User: The target is DNA polymerase III subunit chi from Alteromonadaceae: MPQVIFYQLTSSDNGVAGRASEVIASAFANKQKISVLCDTQAQAEEVDELLWQLPADRFVPHNLFGEGPQSGTPVEICWRPEQVARRQMVVNVGSGMVPSPNQHRQIIDFVPVDENAKQAARVRYKNYQQAGCNMQFKSA

The starting nanobody, numbered sequentially along its chain: QLQLVESGGGLVQAGGSMRLSCAASRNIIDLKVGWHRQAPGKQRELVAKIRPSGSRAADSVKGRFTISRDNTKNTVYLQMNSLKVEDTAVYYCAAMEWDDYRLYWGQGTQVTVSS

In silico complex, binder last:
Amino acid sequence: MPQVIFYQLTSSDNGVAGRASEVIASAFANKQKISVLCDTQAQAEEVDELLWQLPADRFVPHNLFGEGPQSGTPVEICWRPEQVARRQMVVNVGSGMVPSPNQHRQIIDFVPVDENAKQAARVRYKNYQQAGCNMQFKSA
Amino acid sequence: QLQLVESGGGLVQAGGSMRLSCAASRNIIDLKVGWHRQAPGKQRELVAKIRPSGSRAADSVKGRFTISRDNTKNTVYLQMNSLKVEDTAVYYCAAMEWDDYRLYWGQGTQVTVSS
Repeated sequence: MPQVIFYQLTSSDNGVAGRASEVIASAFANKQKISVLCDTQAQAEEVDELLWQLPADRFVPHNLFGEGPQSGTPVEICWRPEQVARRQMVVNVGSGMVPSPNQHRQIIDFVPVDENAKQAARVRYKNYQQAGCNMQFKSA
Repeated sequence: QLQLVESGGGLVQAGGSMRLSCAASRNIIDLKVGWHRQAPGKQRELVAKIRPSGSRAADSVKGRFTISRDNTKNTVYLQMNSLKVEDTAVYYCAAMEWDDYRLYWGQGTQVTVSS
């Protein structure tokens, strides 16, 4: 039964990608292999660029889908659902539900500050819940 | 292991141009290479990156900075145009090594833009 954690964003966050980079760095420090799912390649490029800079005191190895070694690095950034490998954790910065959530131990999702994006996040929450996921919510 | 040496920095007037070079100790055509900068009192930021599939510049320098490479010389370049005083920083070249998951850095080159 996968665990799905929604993080509440605030206006002080640097958007979904900014908060996602903090969660990704923490998961990497705990030796987890991570897939990051974005809506578009442009969004994936932004996450990639943020991970060059954050955390400021160390490097999180990361690659975009299609680059790097055959099995990927510990953090692989995707922008199409079919690119997501079977990894313990998926960090979802996209607007859609992570497909086949049972293939993962943990799914990290976000509630943005924008009202339209909040509504999309509520739909994802309900869809994960209806899929039998173990839901958690963390405020900022 | 992988060694990177930056060159081409110095003093330049605002509105001017400068090209930085990052010479690698071996072929790096398959690696992801980035130019970064750190201004006094600021965190280091990525200004441009290049991969086999293409390149991107950060929004703060988009349209003014261009990253490129010469595979025959194992060198990556940063062309900086329309320079501003706020571009003053130490500029670093970095490459991600896929075999050991490490980021390798050059020692940096100072760029100073005077008004």

Model: All structures and binding effects here are computed predictions, plausible but unmeasured.

User: Can W98H be regarded as beneficial for engaging the target?

Model: No, it is predicted to be detrimental. In the binder's CDR3 loop, Trp98 lies against the target's Asn63, Glu67, Gly68, Pro69 and Thr73. Histidine keeps only Pro69, probably because its smaller ring cannot span the patch. New hydrogen bonds elsewhere do not compensate.

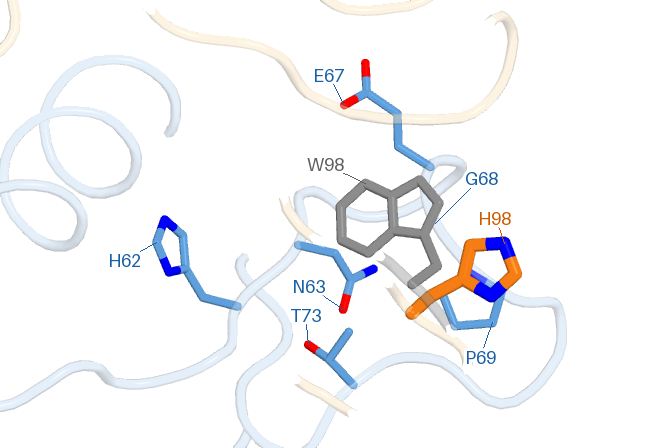
W98H, with the old side chain gray, the new one orange, and target His62, Asn63, Glu67, Gly68, Pro69 and Thr73 blue. These views use one predicted model apiece and draw its polar contacts as dashes; the text follows the consensus of the predictions, so the two can differ.

User: Does A94F make the binder less effective?

Model: No, it is predicted to be more effective, and this mutant becomes the baseline. Ala94 in CDR3 only grazes target Trp52, whereas phenylalanine packs against both Trp52 and Phe59. Covering these aromatic residues apparently outweighs losing binder Lys32's salt bridges to target Asp48 and Glu67.

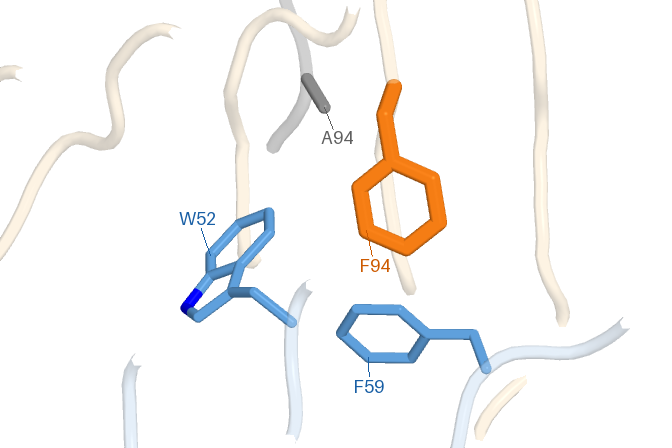
A94F beside target Trp52 and Phe59.

User: Is the W98Y mutant an improvement on that baseline?

Model: No, it is a large predicted step backward. Tyrosine retains target Gly68, Pro69 and Thr73 but loses Asn63. Tryptophan's broader ring may fit better, though that loss hardly explains the size of the drop.

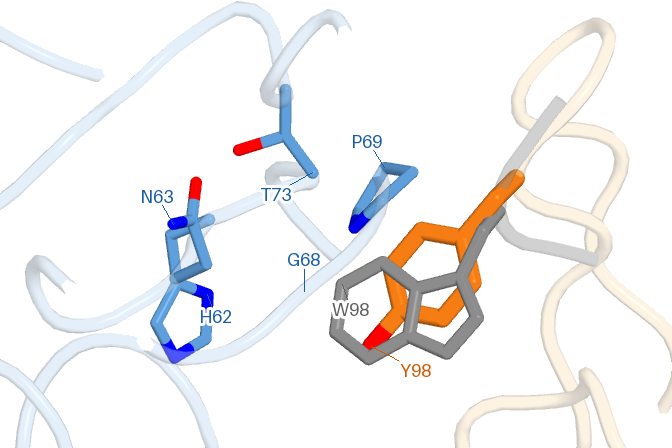
W98Y beside target Asn63, Gly68, Pro69 and Thr73.

User: State how the R56E swap alters the interaction.

Model: The predicted interaction is greatly diminished. Arg56 in CDR2 forms a salt bridge with target Glu49, and the mutant has no reliable placement. Glutamate presumably turns attraction to this acidic helix into repulsion.

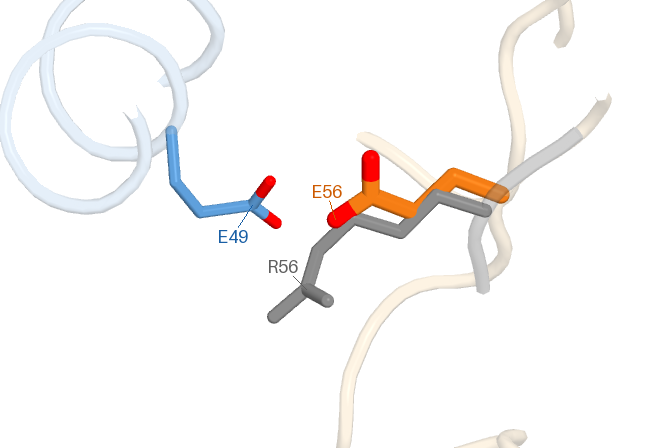
R56E beside target Glu49.

User: Any binding benefit from K32M, K49R and Y101L together?

Model: None, they are a major predicted liability. In the baseline, CDR1's Lys32 rests on target Trp52 and Phe59 and hydrogen-bonds to the His62 backbone. CDR2's Lys49 pairs with target Asp48 and touches Trp52, while CDR3's Tyr101 covers target Pro61, Thr73 and Pro74. The mutant's position is uncertain, and no single swap can be blamed.

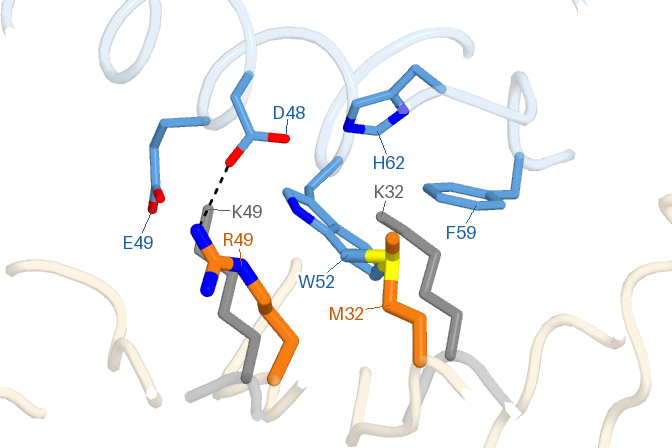
K32M and K49R beside target Asp48, Glu49, Trp52, Phe59 and His62.

User: Can Y101H be considered beneficial?

Model: No, it is predicted to be highly detrimental. The binder no longer settles into a dependable pose. Histidine is smaller and more polar than tyrosine, so it may pack poorly against target Pro61 and Pro74.

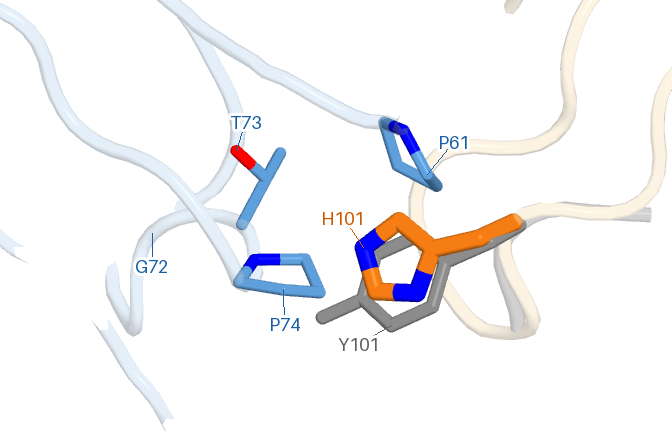
Y101H beside target Pro61, Gly72, Thr73 and Pro74.

User: Does W98V render the binder less effective?

Model: Yes, far less effective in the prediction. No trustworthy complex emerges. A short, branched valine probably cannot replace tryptophan's flat surface against the target loop around Gly68 and Pro69.

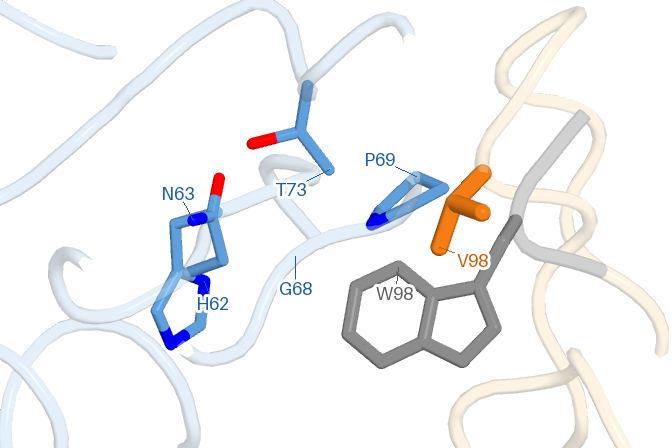
W98V beside target Asn63, Gly68, Pro69 and Thr73.

User: Is Y101V predicted to improve on the baseline?

Model: No, it is a big step backward. Valine likely lacks the reach to cover target Pro61, Thr73 and Pro74 as tyrosine does in this pose, although the mutant's own contacts are uncertain.

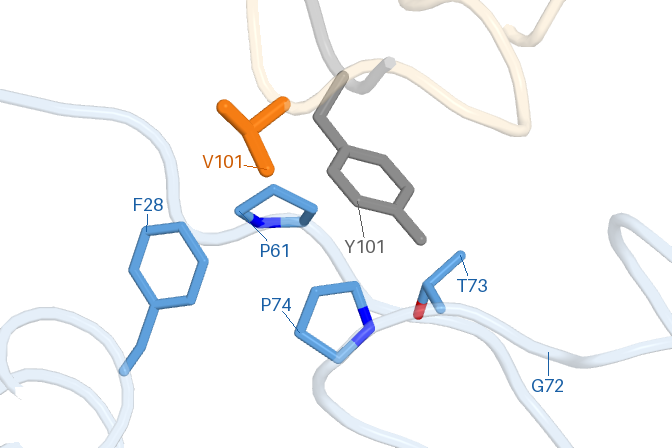
Y101V laid onto the baseline pose, near target Phe28, Pro61, Thr73 and Pro74.

User: State how S53D changes the interaction.

Model: The modelled interaction is sharply diminished. Ser53 in CDR2 just brushes target Glu67, and the mutant cannot be placed with confidence. A negative charge so near that glutamate may be repelled.

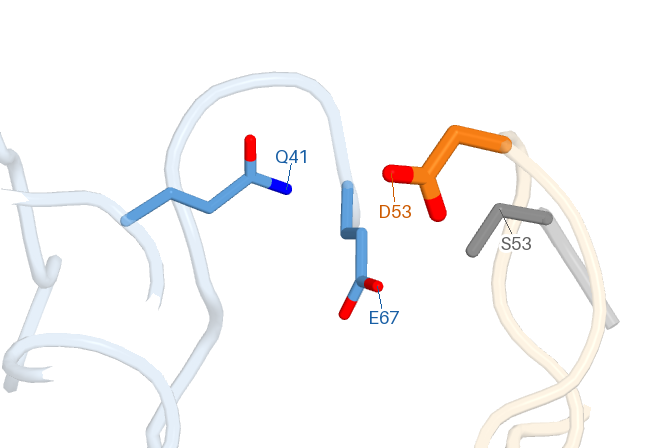
S53D beside target Gln41 and Glu67.

User: Any benefit from W98L?

Model: None, it is a serious predicted liability. The binder's packing on target Asn63, Gly68, Pro69 and Thr73 gives way to an uncertain pose. Leucine is hydrophobic too, which suggests that tryptophan's size and shape matter here.

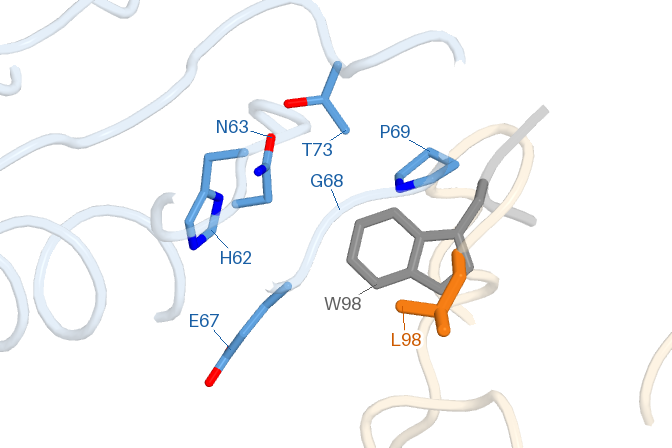
W98L beside target Asn63, Glu67, Gly68, Pro69 and Thr73.

User: Can Y101W be regarded as helpful?

Model: No, it is predicted to be very harmful. No convincing arrangement replaces tyrosine's fit against target Pro61, Thr73 and Pro74. Being aromatic is apparently insufficient, and the larger ring may crowd the site.

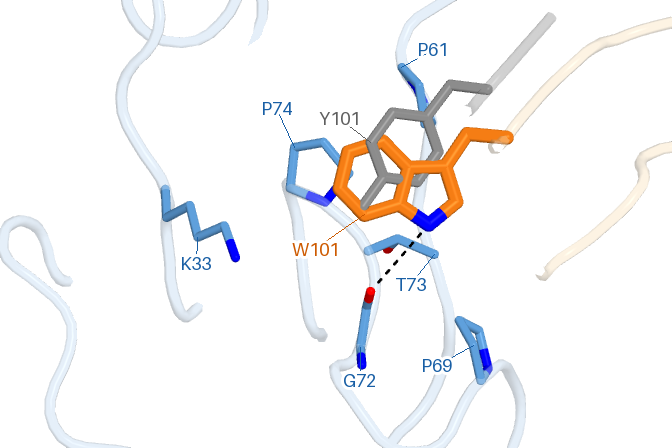
Y101W beside target Lys33, Pro61, Pro69, Thr73 and Pro74.

User: Does V33G make binding less effective?

Model: Yes, predicted binding is much weaker. Val33 in CDR1 scarcely reaches target Trp52, and glycine makes no consistent contact. Binder Lys32 regains its salt bridges but leaves target Phe59, while framework His36 loses its hold on target Trp52. Valine may therefore brace its neighbours in a way flexible glycine cannot.

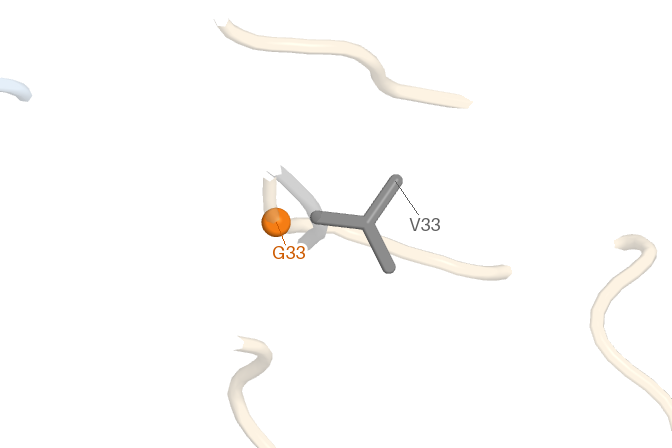
V33G, with the old binder laid onto the new pose and no target residue close enough to draw.

User: Is K32T an improvement on the baseline?

Model: No, it is a large predicted setback. Threonine keeps target Trp52 but loses Phe59 and the hydrogen bond to the His62 backbone, probably because it is too short. Binder Gln43 and Arg44 also lose contacts.

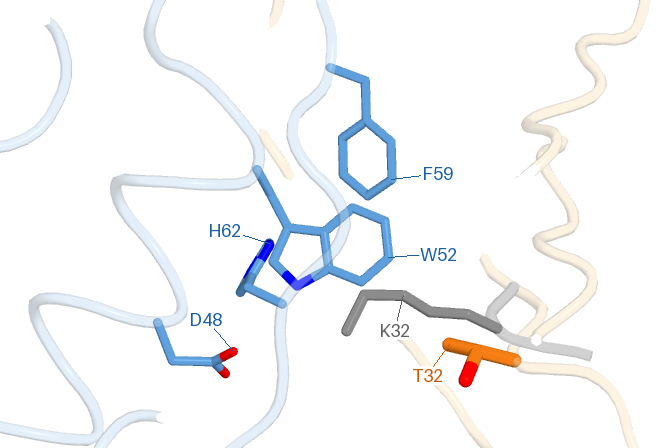
K32T beside target Asp48, Trp52, Phe59 and His62.

User: State how P52L, F94A and W98Y together alter the interaction.

Model: The predicted interaction is diminished. In CDR2, replacing Pro52 with leucine gives up packing on target Glu67. Restoring binder Ala94 removes the ring that meets target Trp52 and Phe59, while Tyr98 keeps tryptophan's partners. The drop is milder than with W98Y alone, so these swaps seem to depend on their context.

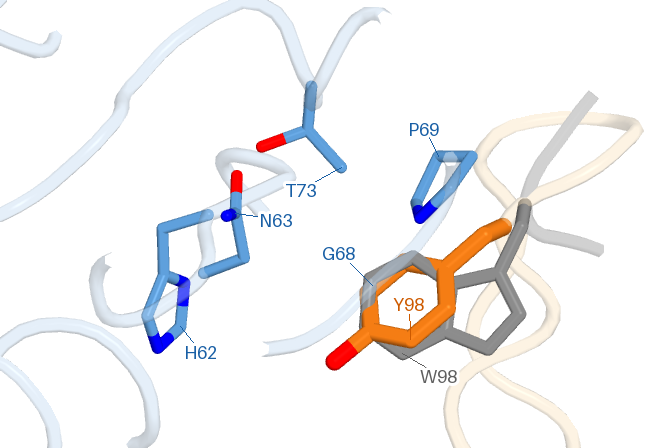
W98Y from this combination, beside target Asn63, Gly68, Pro69 and Thr73.

User: Any binding benefit from R51K?

Model: None, it is a severe predicted liability. Arg51 in CDR2 bridges target Glu45 and Glu67, and the mutant has no clear pose. Lysine keeps the charge but may be unable to engage both as arginine's forked tip does.

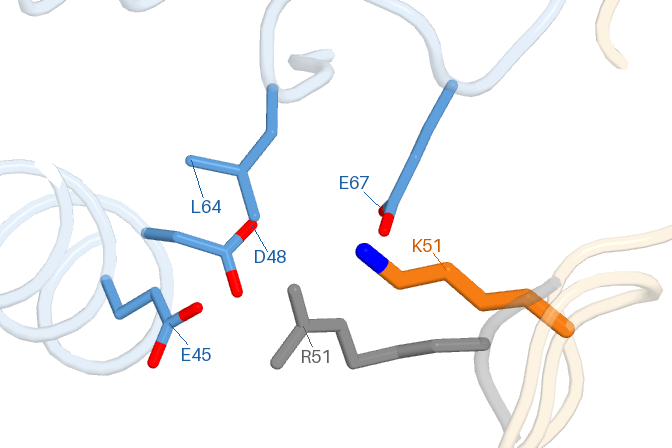
R51K laid onto the baseline pose, near target Glu45, Asp48, Leu64 and Glu67.

User: Can R56K, F94Y and W98M together be considered beneficial?

Model: No, they are predicted to be strongly detrimental. They alter the residues facing target Glu49, the Trp52 and Phe59 pair, and the Pro69 loop, leaving the placement unresolved. Earlier mutants make losing binder Trp98 a plausible cause, but the effects cannot be separated.

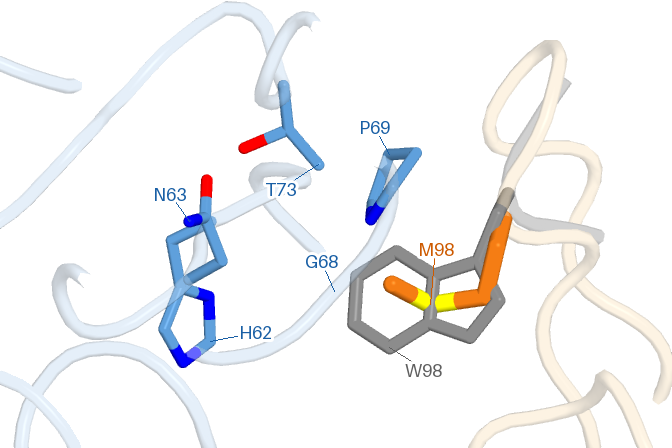
W98M laid onto the baseline pose, near target Asn63, Gly68, Pro69 and Thr73.

User: Does R51E render the binder less effective?

Model: Yes, it is expected to be far less effective. No credible pose remains. Glutamate probably repels target Glu45 and Glu67, which formed salt bridges with the arginine.

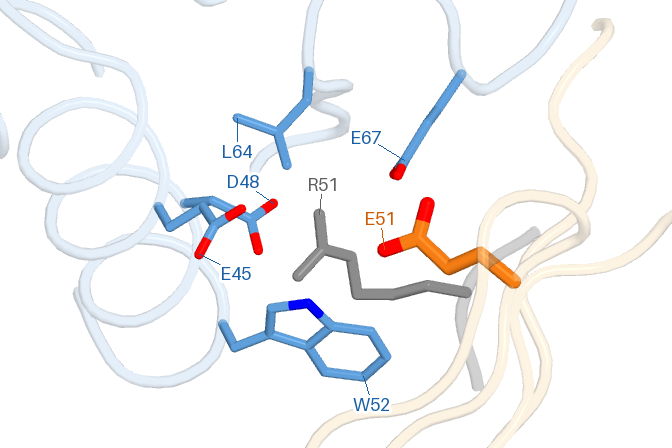
R51E laid onto the baseline pose, near target Glu45, Asp48, Leu64 and Glu67.

User: Is the mutant with R51F, A58R and Y101V an improvement on the baseline?

Model: Yes, it is a predicted improvement and becomes the baseline. The binder shifts on the target. Phe51 gives up arginine's salt bridges and leans on target Glu67. In CDR2, Arg58 forms a salt bridge with target Glu49, which alanine hardly reached. Val101 leaves tyrosine's proline patch for target Phe28.

Binder Lys49 also gains a salt bridge to target Glu67, while Lys32 stops packing on the aromatic pair. Since Y101V alone fares badly, the shift may be what accommodates valine, but no one swap can take the credit.

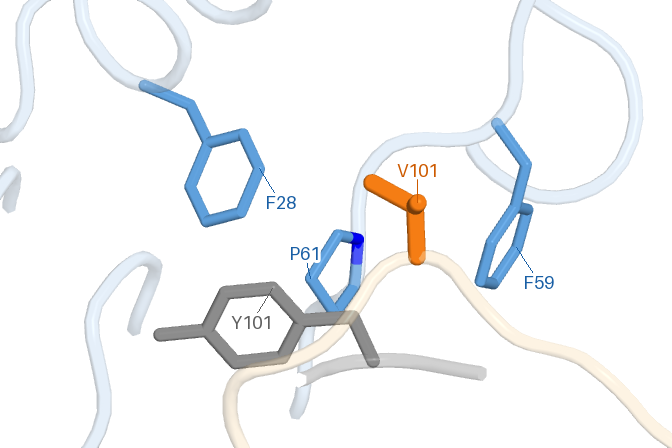
Y101V, with the old binder laid onto the new pose, near target Phe28, Phe59 and Pro61.

User: Which design is best overall, and what does this target want?

Model: The best carries R51F, A58R, A94F and Y101V, and is predicted to bind far better than the start, with a confidently modelled interface: QLQLVESGGGLVQAGGSMRLSCAASRNIIDLKVGWHRQAPGKQRELVAKIFPSGSRARDSVKGRFTISRDNTKNTVYLQMNSLKVEDTAVYYCFAMEWDDVRLYWGQGTQVTVSS

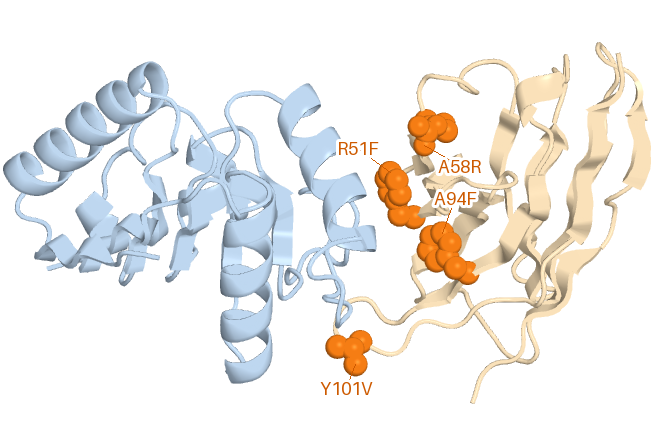
The final complex, with the target pale blue, the binder pale orange and the changed side chains as orange spheres.

The predictions favor hydrophobic cover for target Trp52 and Phe59, supplied by binder Phe94, Met96, Leu103 and Trp105 alongside His36. They favor Trp98's broad ring on the target's Pro69 loop, a long Lys32 reaching the target's His62 backbone, and valine next to it at position 33.

The target's acidic Glu45, Asp48, Glu49 and Glu67 suit positive partners, here Lys49, Arg56 and Arg58. Binder Phe51 and Val101 are supported only together with Arg58, and the earlier pose prefers arginine and tyrosine there.

In the binder, the predictions argue against acidic residues at 51, 53 or 56, smaller side chains at 32, 94 or 98, and glycine at 33.